Nanobody variants against a mycobacterial NIPSNAP protein

A proline wedged between an aspartate and a threonine marked the binding site on the target, a NIPSNAP domain-containing protein from Mycobacteriales. Nearby lay a helical surface and a short strand. All structures and outcomes were computed rather than measured, with binding effects predicted from modelled interfaces.

Target sequence: MSVYQWRTYTLRDAQALRTYKDEIYPRHLSTAGEFGITLHGIWTSPDETDHRLYVLASYPDGADLESLEKAYMQSPGFHRDMEGMDPTCIMGVTATRLDPSTGSPLT

Starting nanobody: QLQLVESGGGLVQAGGSMRLSCAASGFDYTYFVGWHRQAPGKQRELVAKIYGRGISYDDSVKGRFTISRDNTKNTVYLQMNSLKVEDTAVYYCAAFALHRGTTRTYWGQGTQVTVSS

A model of the two together, with the target as the first chain:
């Protein structure tokens, strides 16, 4: 069974969110996949004052999430994805670990 | 305690050189480190960043400024050559960093650089 995370990225403003969601984050689909990280959904709120990107990710069964995330974020692919990104645009990142519940369509 | 501490600022004549340092302590890992500056009456702007082995510069400083890292001292440097009066600003170190499972941007308090004609 996969290990899941609900991830929330807080961007400085609406412009930063548009850049991140439209130009930077989609690059991760390929590069994260090389580490066994699956991005099941990438969402924004219809509330224009909500400058967050919401992501459901999964990791291989038995993964050490902190170690795998650190290895991915140190990888050349991740750094190429982040080219053109001002790091101060990302105010913070939170993550909540989730396990599939009985009957979940994602396992 | 988590700290980003800038040093090396001061007064320099146009055409001169200066090196800024940013010492980071207490972080579990720093993914990106960069220098920003804020001139009087202007917004803070990214000057240079280092991420893994990648480096990038704002066009206004390319060829004159060099960012580097000393991993043994957990310190990032900004070497500033051929300084112009227009480079006068408060220079801030910023890091996108992991601490206790949370990743966020942290800022130093800034160091003044003044370039006189």
């Amino acid at each position: 069974m996969s290990v899941y995370q609900w991830r929330t990225y807080t961007l400085r403003d609406a412009q930063a969110l548009r850049t991140y969601k439209d130009e930077i984050y989609p690059r991760h689909l390929s590069t994260a996949g090389e580490f066994g990280i699956t991005l099941h959904g990438i969402w924004t709120s219809p509330d224009e004052t909500d400058h967050r990107l919401y992501v459901l990710a999964s990791y291989p069964d038995g993964a050490d999430l902190e170690s795998l995330e650190k290895a991915y974020m140190q990888s050349p692919g991740f750094h190429r994805d982040m080219e053109g990104m001002d790091p101060t645009c990302i105010m913070g990142v939170t993550a909540t670990r989730l396990d599939p519940s009985t009957g979940s369509p994602l396992t | 305690q988590l700290q980003l501490v800038e040093s090396g600022g001061g007064l320099v004549q146009a055409g001169g050189s200066m090196r800024l340092s940013c010492a980071a302590s207490g972080f579990d890992y720093t993914y990106f480190v960069g220098w920003h500056r804020q001139a009087p009456g202007k917004q803070r702007e990214l000057v240079a960043k280092i991420y893994g082995r990648g480096i990038s510069y704002d066009d206004s400083v390319k060829g004159r400024f060099t960012i580097s890292r000393d991993n043994t001292k957990n310190t990032v440097y900004l070497q500033m050559n051929s300084l112009k009066v227009e480079d006068t600003a408060v220079y801030y170190c910023a890091a996108f960093a992991l601490h206790r499972g949370t990743t966020r941007t942290y800022w130093g308090q800034g160091t003044q650089v003044t370039v006189s004609s």

Residues were numbered sequentially along each chain, not by an antibody scheme. Each design mutated the best nanobody so far, called the reference.

Design 1. Tyrosine 29 to serine was paired with phenylalanine 32 to asparagine in CDR1. Tyr29 had touched target Lys70 and hydrogen-bonded to Gln74, while Phe32 had rested against target Phe78, Met82 and Pro87. The pair was a large predicted loss for binding. The variant could not be placed reliably on the target. Removing two rings probably cost nonpolar contact, though neither mutation was isolated.

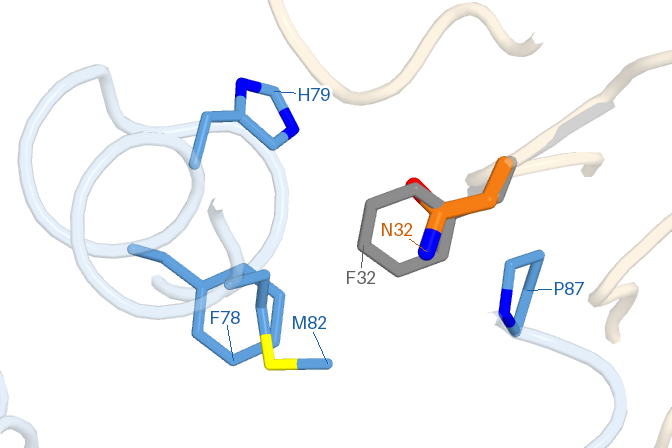
Phenylalanine 32 (old side chain, gray) to asparagine (new, orange), overlaid on the reference pose beside target Phe78, His79, Met82 and Pro87 (blue). Only one of the repeated predictions is pictured each time, with dashes for its possible hydrogen bonds; the text counts only contacts that most of the models share.

Design 2. Glycine 54 to tyrosine in CDR2 accompanied threonine 103 to tryptophan in CDR3. Gly54 had lacked a steady partner; Thr103 had touched target Val93 and shared a backbone hydrogen bond with it. With both mutations made, predicted affinity climbed sharply, and this design became the reference. Tyr54 lay against target Pro76 and His79. Trp103 kept the backbone bond, covered target Glu69 and Met73, and hydrogen-bonded to that glutamate. Both rings plausibly reached surface that the smaller residues could not.

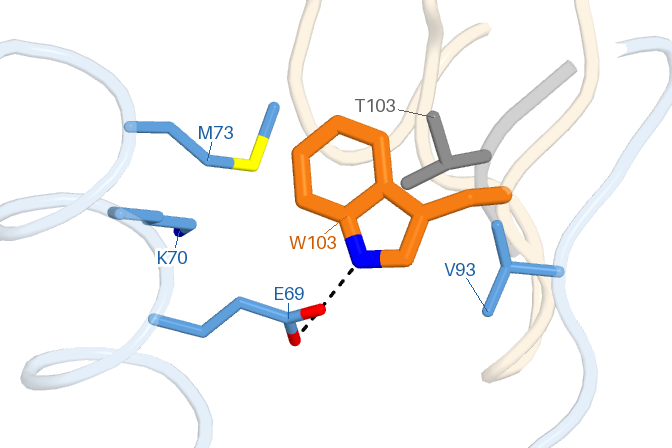
Threonine 103 to tryptophan, with target Glu69, Lys70, Met73 and Val93.

Design 3. Tyrosine 31 to proline in CDR1 came with phenylalanine 96 to tyrosine in CDR3. Tyr31 had touched target Met73 and hydrogen-bonded to its backbone; Phe96 had contacted target Met73, Ile90 and Val93. The variant showed reduced predicted binding. Pro31 held no stable contact, and Tyr96 lost target Met73. The missing ring at 31 or a hydroxyl among nonpolar side chains could have been responsible.

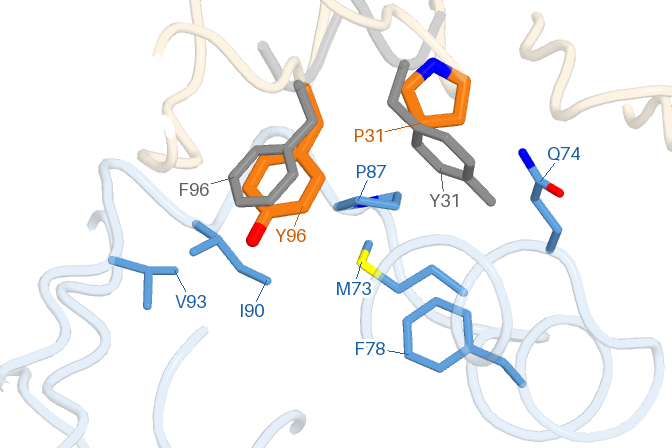
Tyrosine 31 to proline and phenylalanine 96 to tyrosine, with target Met73, Ile90 and Val93.

Design 4. Tyrosine 29 to valine was combined with tyrosine 51 to leucine in CDR2. Tyr29 had engaged target Lys70 and Gln74, and Tyr51 target His79, Met82 and Pro87. The model indicated a much weaker interface. Val29 only grazed target Glu66, Leu51 met target Phe78 and Met82, and binder Trp103 lost target Glu69. The disturbance therefore seemed to extend into CDR3.

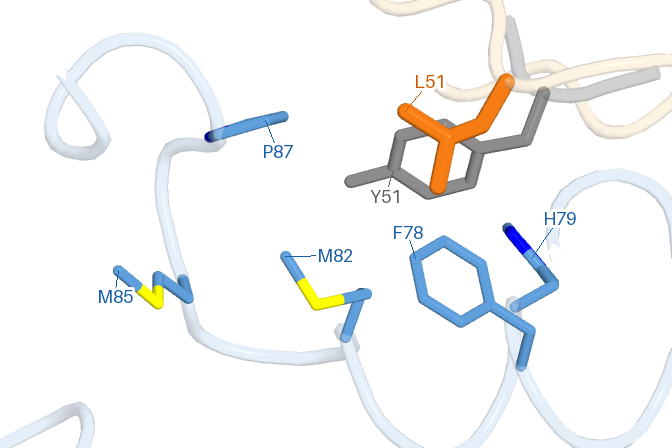
Tyrosine 51 to leucine, with target Phe78, His79, Met82 and Pro87.

Design 5. Tyrosine 51 to glutamate replaced the ring lying against target His79, Met82 and Pro87. Taken on its own, the mutation appeared to favor binding in the model, and it was carried forward. Glu51 only brushed those residues, but binder Tyr31 gained target Phe78, and binder Phe32 gained target Pro87 and Thr88. A flexible, polar side chain may have let the CDR1 rings settle closer.

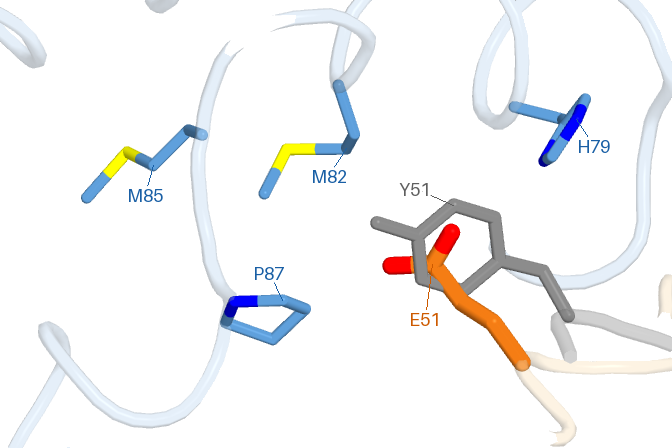
Tyrosine 51 to glutamate, with target His79, Met82, Met85 and Pro87.

Design 6. Phenylalanine 96 to tyrosine was paired with threonine 102 to lysine in CDR3. Phe96 had rested on target Ile90, while Thr102 had skimmed target Val93 and Thr94. The pair was a large loss for computed binding. Tyr96 kept target Ile90 and added Met73, and Lys102 remained peripheral, so the contacts did not explain the result.

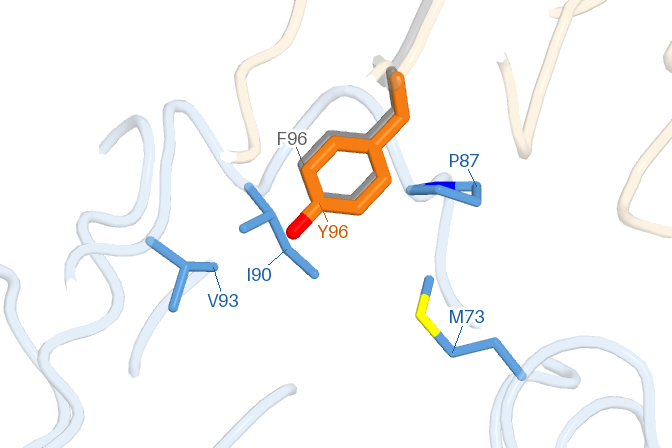
Phenylalanine 96 to tyrosine, with target Met73, Pro87, Ile90 and Val93.

Design 7. Tyrosine 54 to asparagine exchanged the ring against target His79 for a short amide. With this mutation, predicted affinity fell. Asn54 scarcely reached the histidine, suggesting that a small polar group could not replace a broad aromatic face.

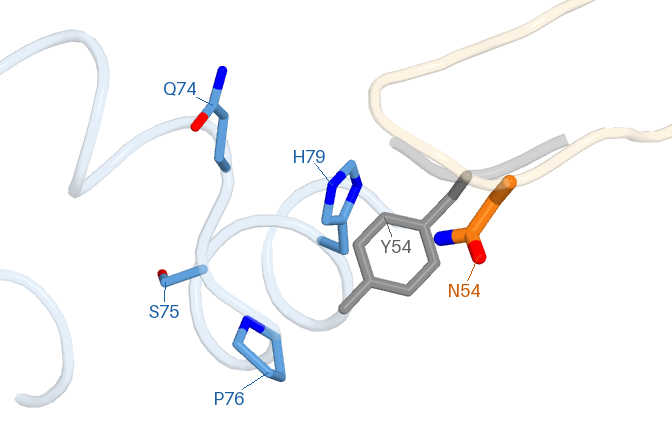
Tyrosine 54 to asparagine, with target Pro76 and His79.

Design 8. Arginine 53 to glutamine accompanied tyrosine 54 to phenylalanine in CDR2. Arg53 had lightly touched target Gln74 and Pro76, and Tyr54 had leaned on target His79. The variant showed essentially unchanged predicted binding and was not adopted. Gln53 had no consistent partner, while Phe54 covered target Pro76 and His79. The ring at 54 apparently mattered more than its hydroxyl.

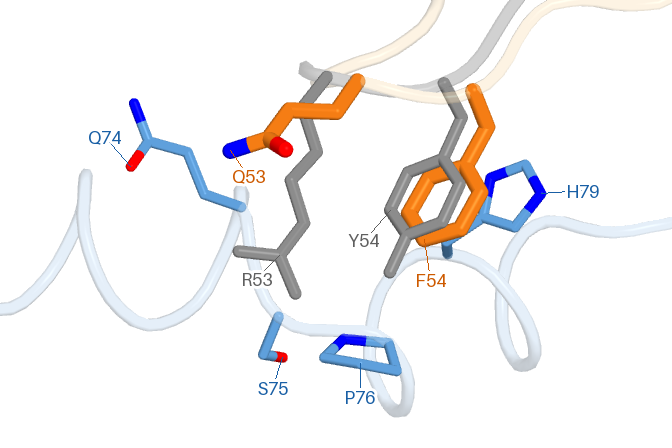
Arginine 53 to glutamine and tyrosine 54 to phenylalanine, with target Gln74, Pro76 and His79.

Design 9. Arginine 53 to phenylalanine and tyrosine 54 to serine altered the same positions, beside target Gln74, Pro76 and His79. In the model, they greatly weakened the interface. Phe53 only grazed target Gln74 and His79, Ser54 held no steady contact, and binder Asp28 approached the like-charged target Glu66. A ring at 53 seemingly could not substitute for one at 54.

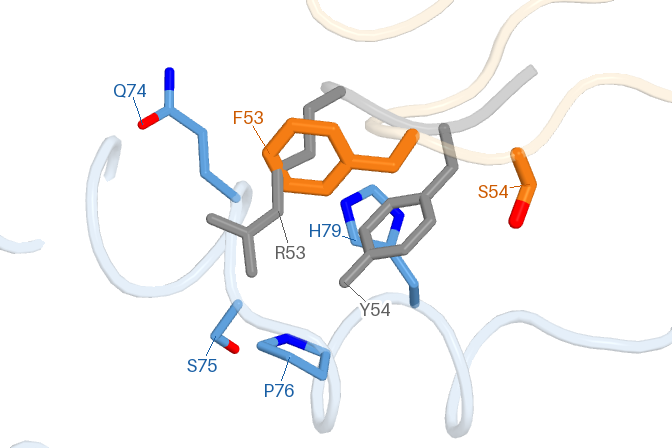
Arginine 53 to phenylalanine and tyrosine 54 to serine, with target Gln74, Pro76 and His79.

Design 10. Tyrosine 54 to serine changed only the residue against target His79. On its own, it appeared to strongly disfavor modelled binding. Ser54 merely brushed target Glu83, binder Tyr31 moved from target Met73 and Phe78 to His79, and binder Asp28 again neared target Glu66. The ring had probably helped hold the whole nanobody in position.

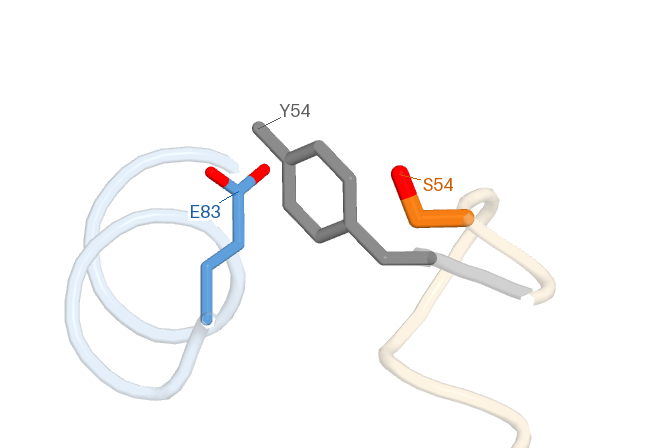
Tyrosine 54 to serine, with target Glu83 and the reference overlaid on the new pose.

Design 11. Glycine 52 to alanine in CDR2 came with threonine 105 to serine in CDR3. Gly52 had made no steady contact; Thr105 had touched target Thr88 and hydrogen-bonded to the backbones of Ile90 and Met91. The pair was a predicted gain for binding and entered the reference. Ser105 kept those contacts and added a bond to the backbone of target Thr88, while Ala52 grazed target Met73 and Gln74. Serine may have fitted more closely, or alanine may have stiffened CDR2; their effects were not separated.

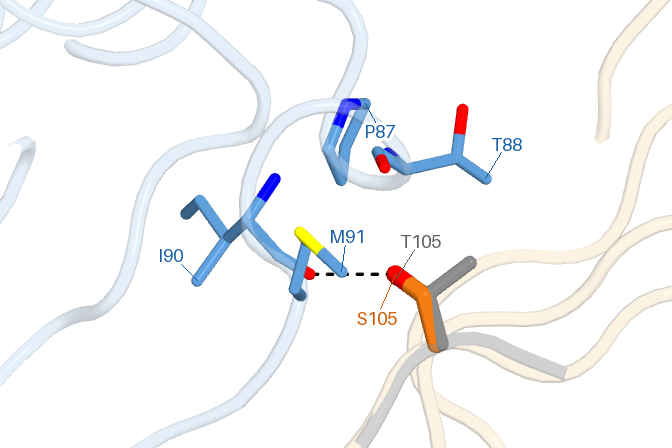
Threonine 105 to serine, with target Thr88, Ile90 and Met91.

Design 12. Tryptophan 103 to aspartate replaced the indole spanning target Glu69, Met73 and Val93. Where this mutation was made, expected affinity dropped steeply. Asp103 retained only its contact and backbone bond with the valine. A short acid presumably could neither cover the methionine nor donate a hydrogen bond to the glutamate, which it might also repel.

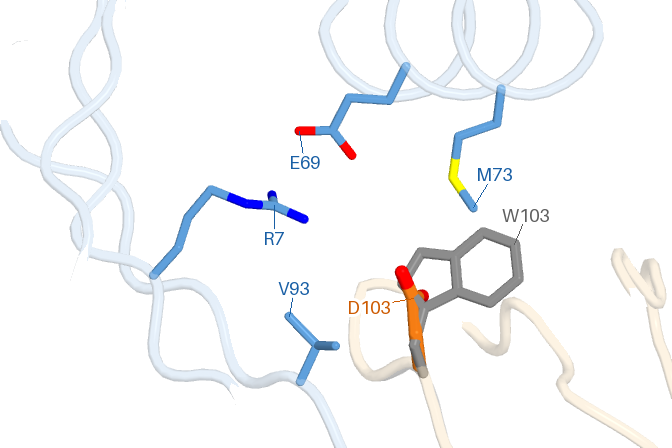
Tryptophan 103 to aspartate, with target Arg7, Glu69, Met73 and Val93.

Design 13. Phenylalanine 96 to tryptophan enlarged the ring resting on target Pro87 and Ile90. The variant showed reduced computed binding. Trp96 additionally reached target Met73 and Val93 and bonded to the backbones of Pro87 and Ile90. However, binder Ser105 lost its bond to target Ile90, and binder Tyr31 left target Pro87. The larger ring likely gained contacts at its neighbors' expense.

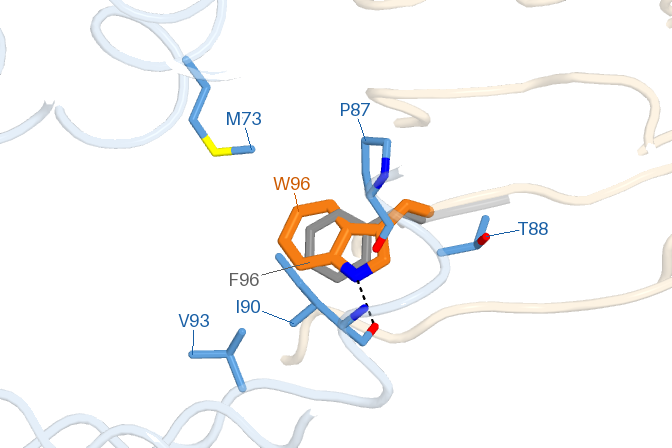
Phenylalanine 96 to tryptophan, with target Met73, Pro87, Ile90 and Val93.

Design 14. Serine 105 to phenylalanine replaced the hydroxyl bonded to the backbones of target Thr88 and Ile90. The model indicated a greatly weakened interface. Phe105 touched target Pro87 and Thr88 but lacked both bonds, and binder framework His36 lost its bond to target Asp86. A bulky nonpolar group seemed ill-suited to this polar stretch of backbone.

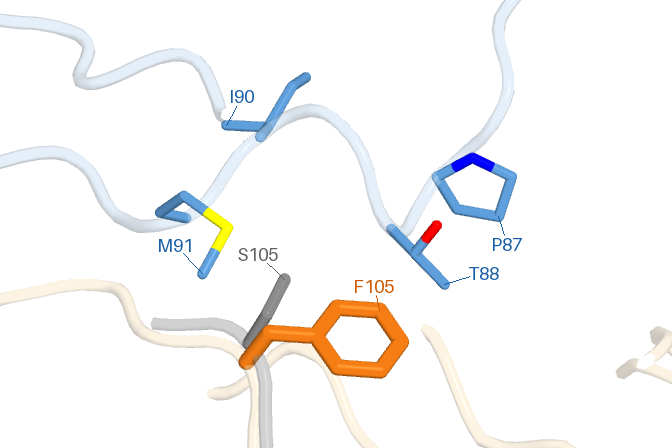
Serine 105 to phenylalanine, with target Pro87, Thr88, Ile90 and Met91.

Design 15. Phenylalanine 96 to valine accompanied serine 105 to leucine. Phe96 had covered target Pro87 and Ile90, and the Ser105 hydroxyl had bonded to target Thr88 and Ile90. Taken together, the mutations appeared to strongly disfavor predicted binding. Val96 reached only the proline, Leu105 made no side-chain hydrogen bonds, and binder His36 again lost target Asp86. The resemblance to design 14 implicated position 105, although the shorter valine may have contributed.

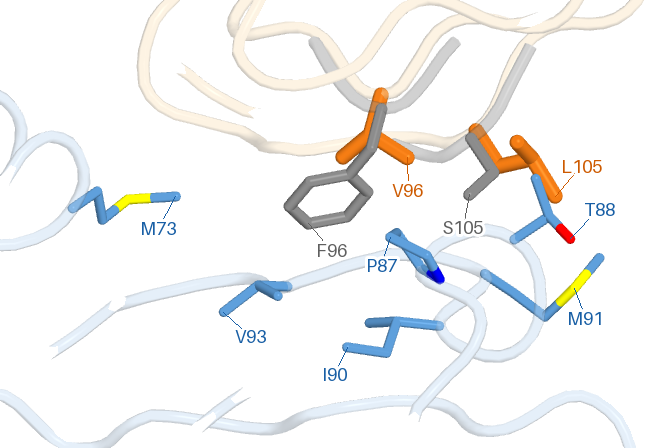
Phenylalanine 96 to valine and serine 105 to leucine, with target Pro87, Thr88, Ile90 and Met91.

Design 16. Phenylalanine 96 to leucine was paired with threonine 102 to isoleucine. Phe96 had contacted target Pro87 and Ile90, while Thr102 had skimmed target Val93. The pair was predicted to be roughly binding-neutral, and the reference stood. Leu96 kept both partners and Ile102 stayed peripheral, suggesting that a medium-sized aliphatic group could serve at 96.

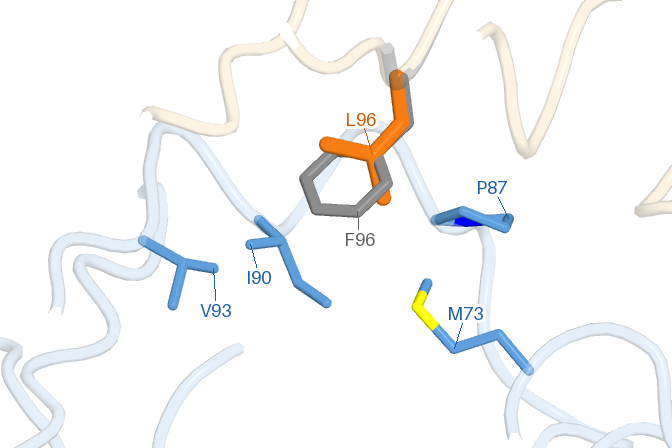
Phenylalanine 96 to leucine, with target Pro87 and Ile90.

Design 17. Tyrosine 29 to threonine shortened the residue touching target Lys70 and hydrogen-bonded to Gln74. With this mutation, modelled affinity was approximately preserved, and the reference was retained. Thr29 kept only the lysine contact, so the bond to the glutamine seemed dispensable.

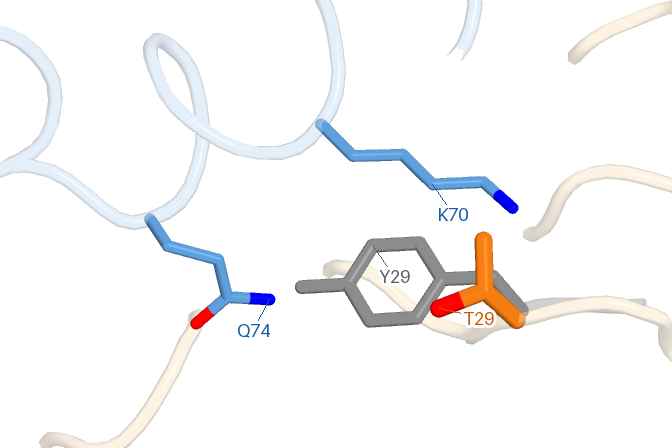
Tyrosine 29 to threonine, with target Lys70 and Gln74.

Design 18. Tyrosine 29 to histidine came with glutamate 51 to tryptophan. Tyr29 had engaged target Lys70 and Gln74; Glu51 had brushed target Met82 and Pro87. The variant showed sharply reduced predicted binding. His29 had no steady partner. Trp51 contacted target Met73, Phe78, His79 and Pro87, while binder Tyr31 lost three of those residues. The indole may have displaced Tyr31, though its effect was not isolated.

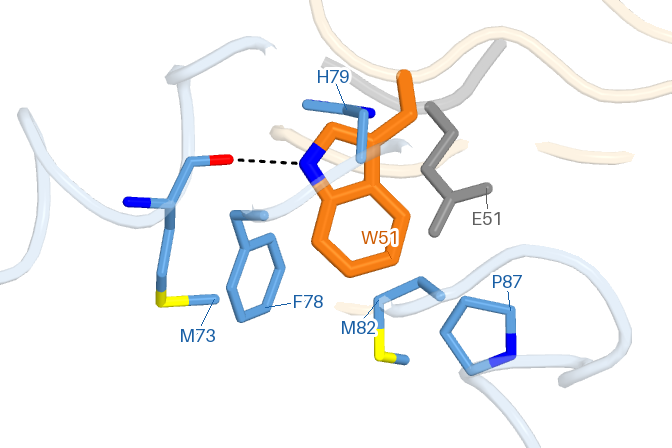
Glutamate 51 to tryptophan, with target Met73, Phe78, His79 and Pro87.

Design 19. Tyrosine 54 to phenylalanine was combined with phenylalanine 96 to leucine. Tyr54 had rested on target His79, and Phe96 on target Pro87 and Ile90. In the model, the pair left the interface about as strong, and the reference stood. Phe54 spanned target Ser75, Pro76 and His79, while Leu96 kept target Ile90. Both conservative replacements apparently preserved enough nonpolar contact.

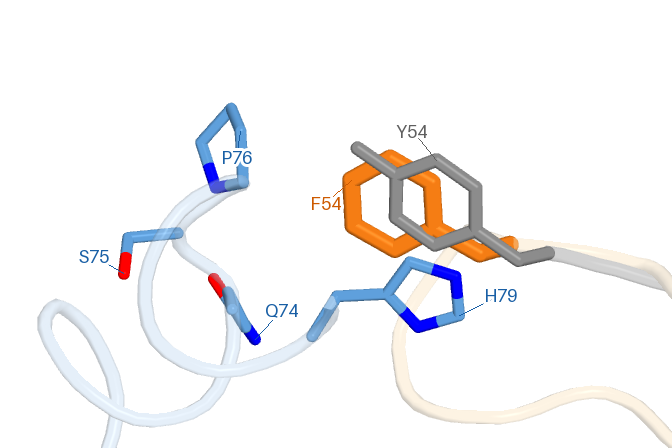
Tyrosine 54 to phenylalanine, with target Ser75, Pro76 and His79.

Design 11 ranked best overall, with predicted binding far better than the start and a confidently modelled interface. It carried tyrosine 51 to glutamate, glycine 52 to alanine, glycine 54 to tyrosine, threonine 103 to tryptophan and threonine 105 to serine.

Final nanobody: QLQLVESGGGLVQAGGSMRLSCAASGFDYTYFVGWHRQAPGKQRELVAKIEARYISYDDSVKGRFTISRDNTKNTVYLQMNSLKVEDTAVYYCAAFALHRGTWRSYWGQGTQVTVSS

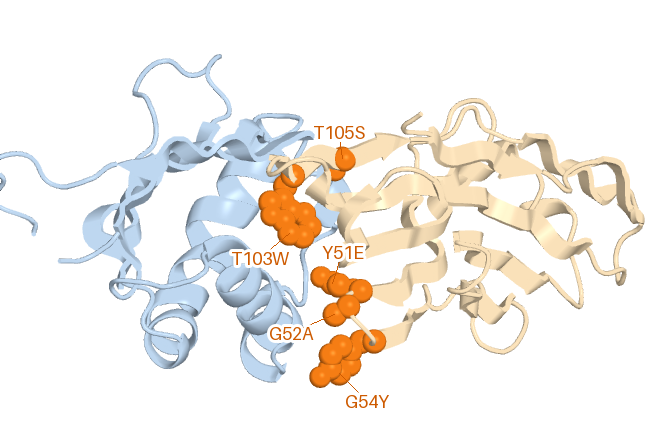
The final complex, with the target pale blue, the binder pale orange and side chains differing from the start as orange spheres.

The predictions favored three binder anchors: tryptophan at 103 against target Glu69 and Met73, tyrosine or phenylalanine at 54 against target His79, and a small hydroxyl residue at 105 facing the backbone of target Thr88 and Ile90. Around them, the CDR3 backbone paired with target Met91 and Val93, and binder Tyr31 and Phe32 together covered target Met73, Phe78, Pro87 and Thr88. Binder position 96 suited phenylalanine or leucine, 51 favored glutamate over tyrosine, and 29 tolerated threonine. The predictions disfavored small polar residues at 54, aspartate at 103, bulky nonpolar groups at 105, and larger rings that added contacts while their neighbors lost them.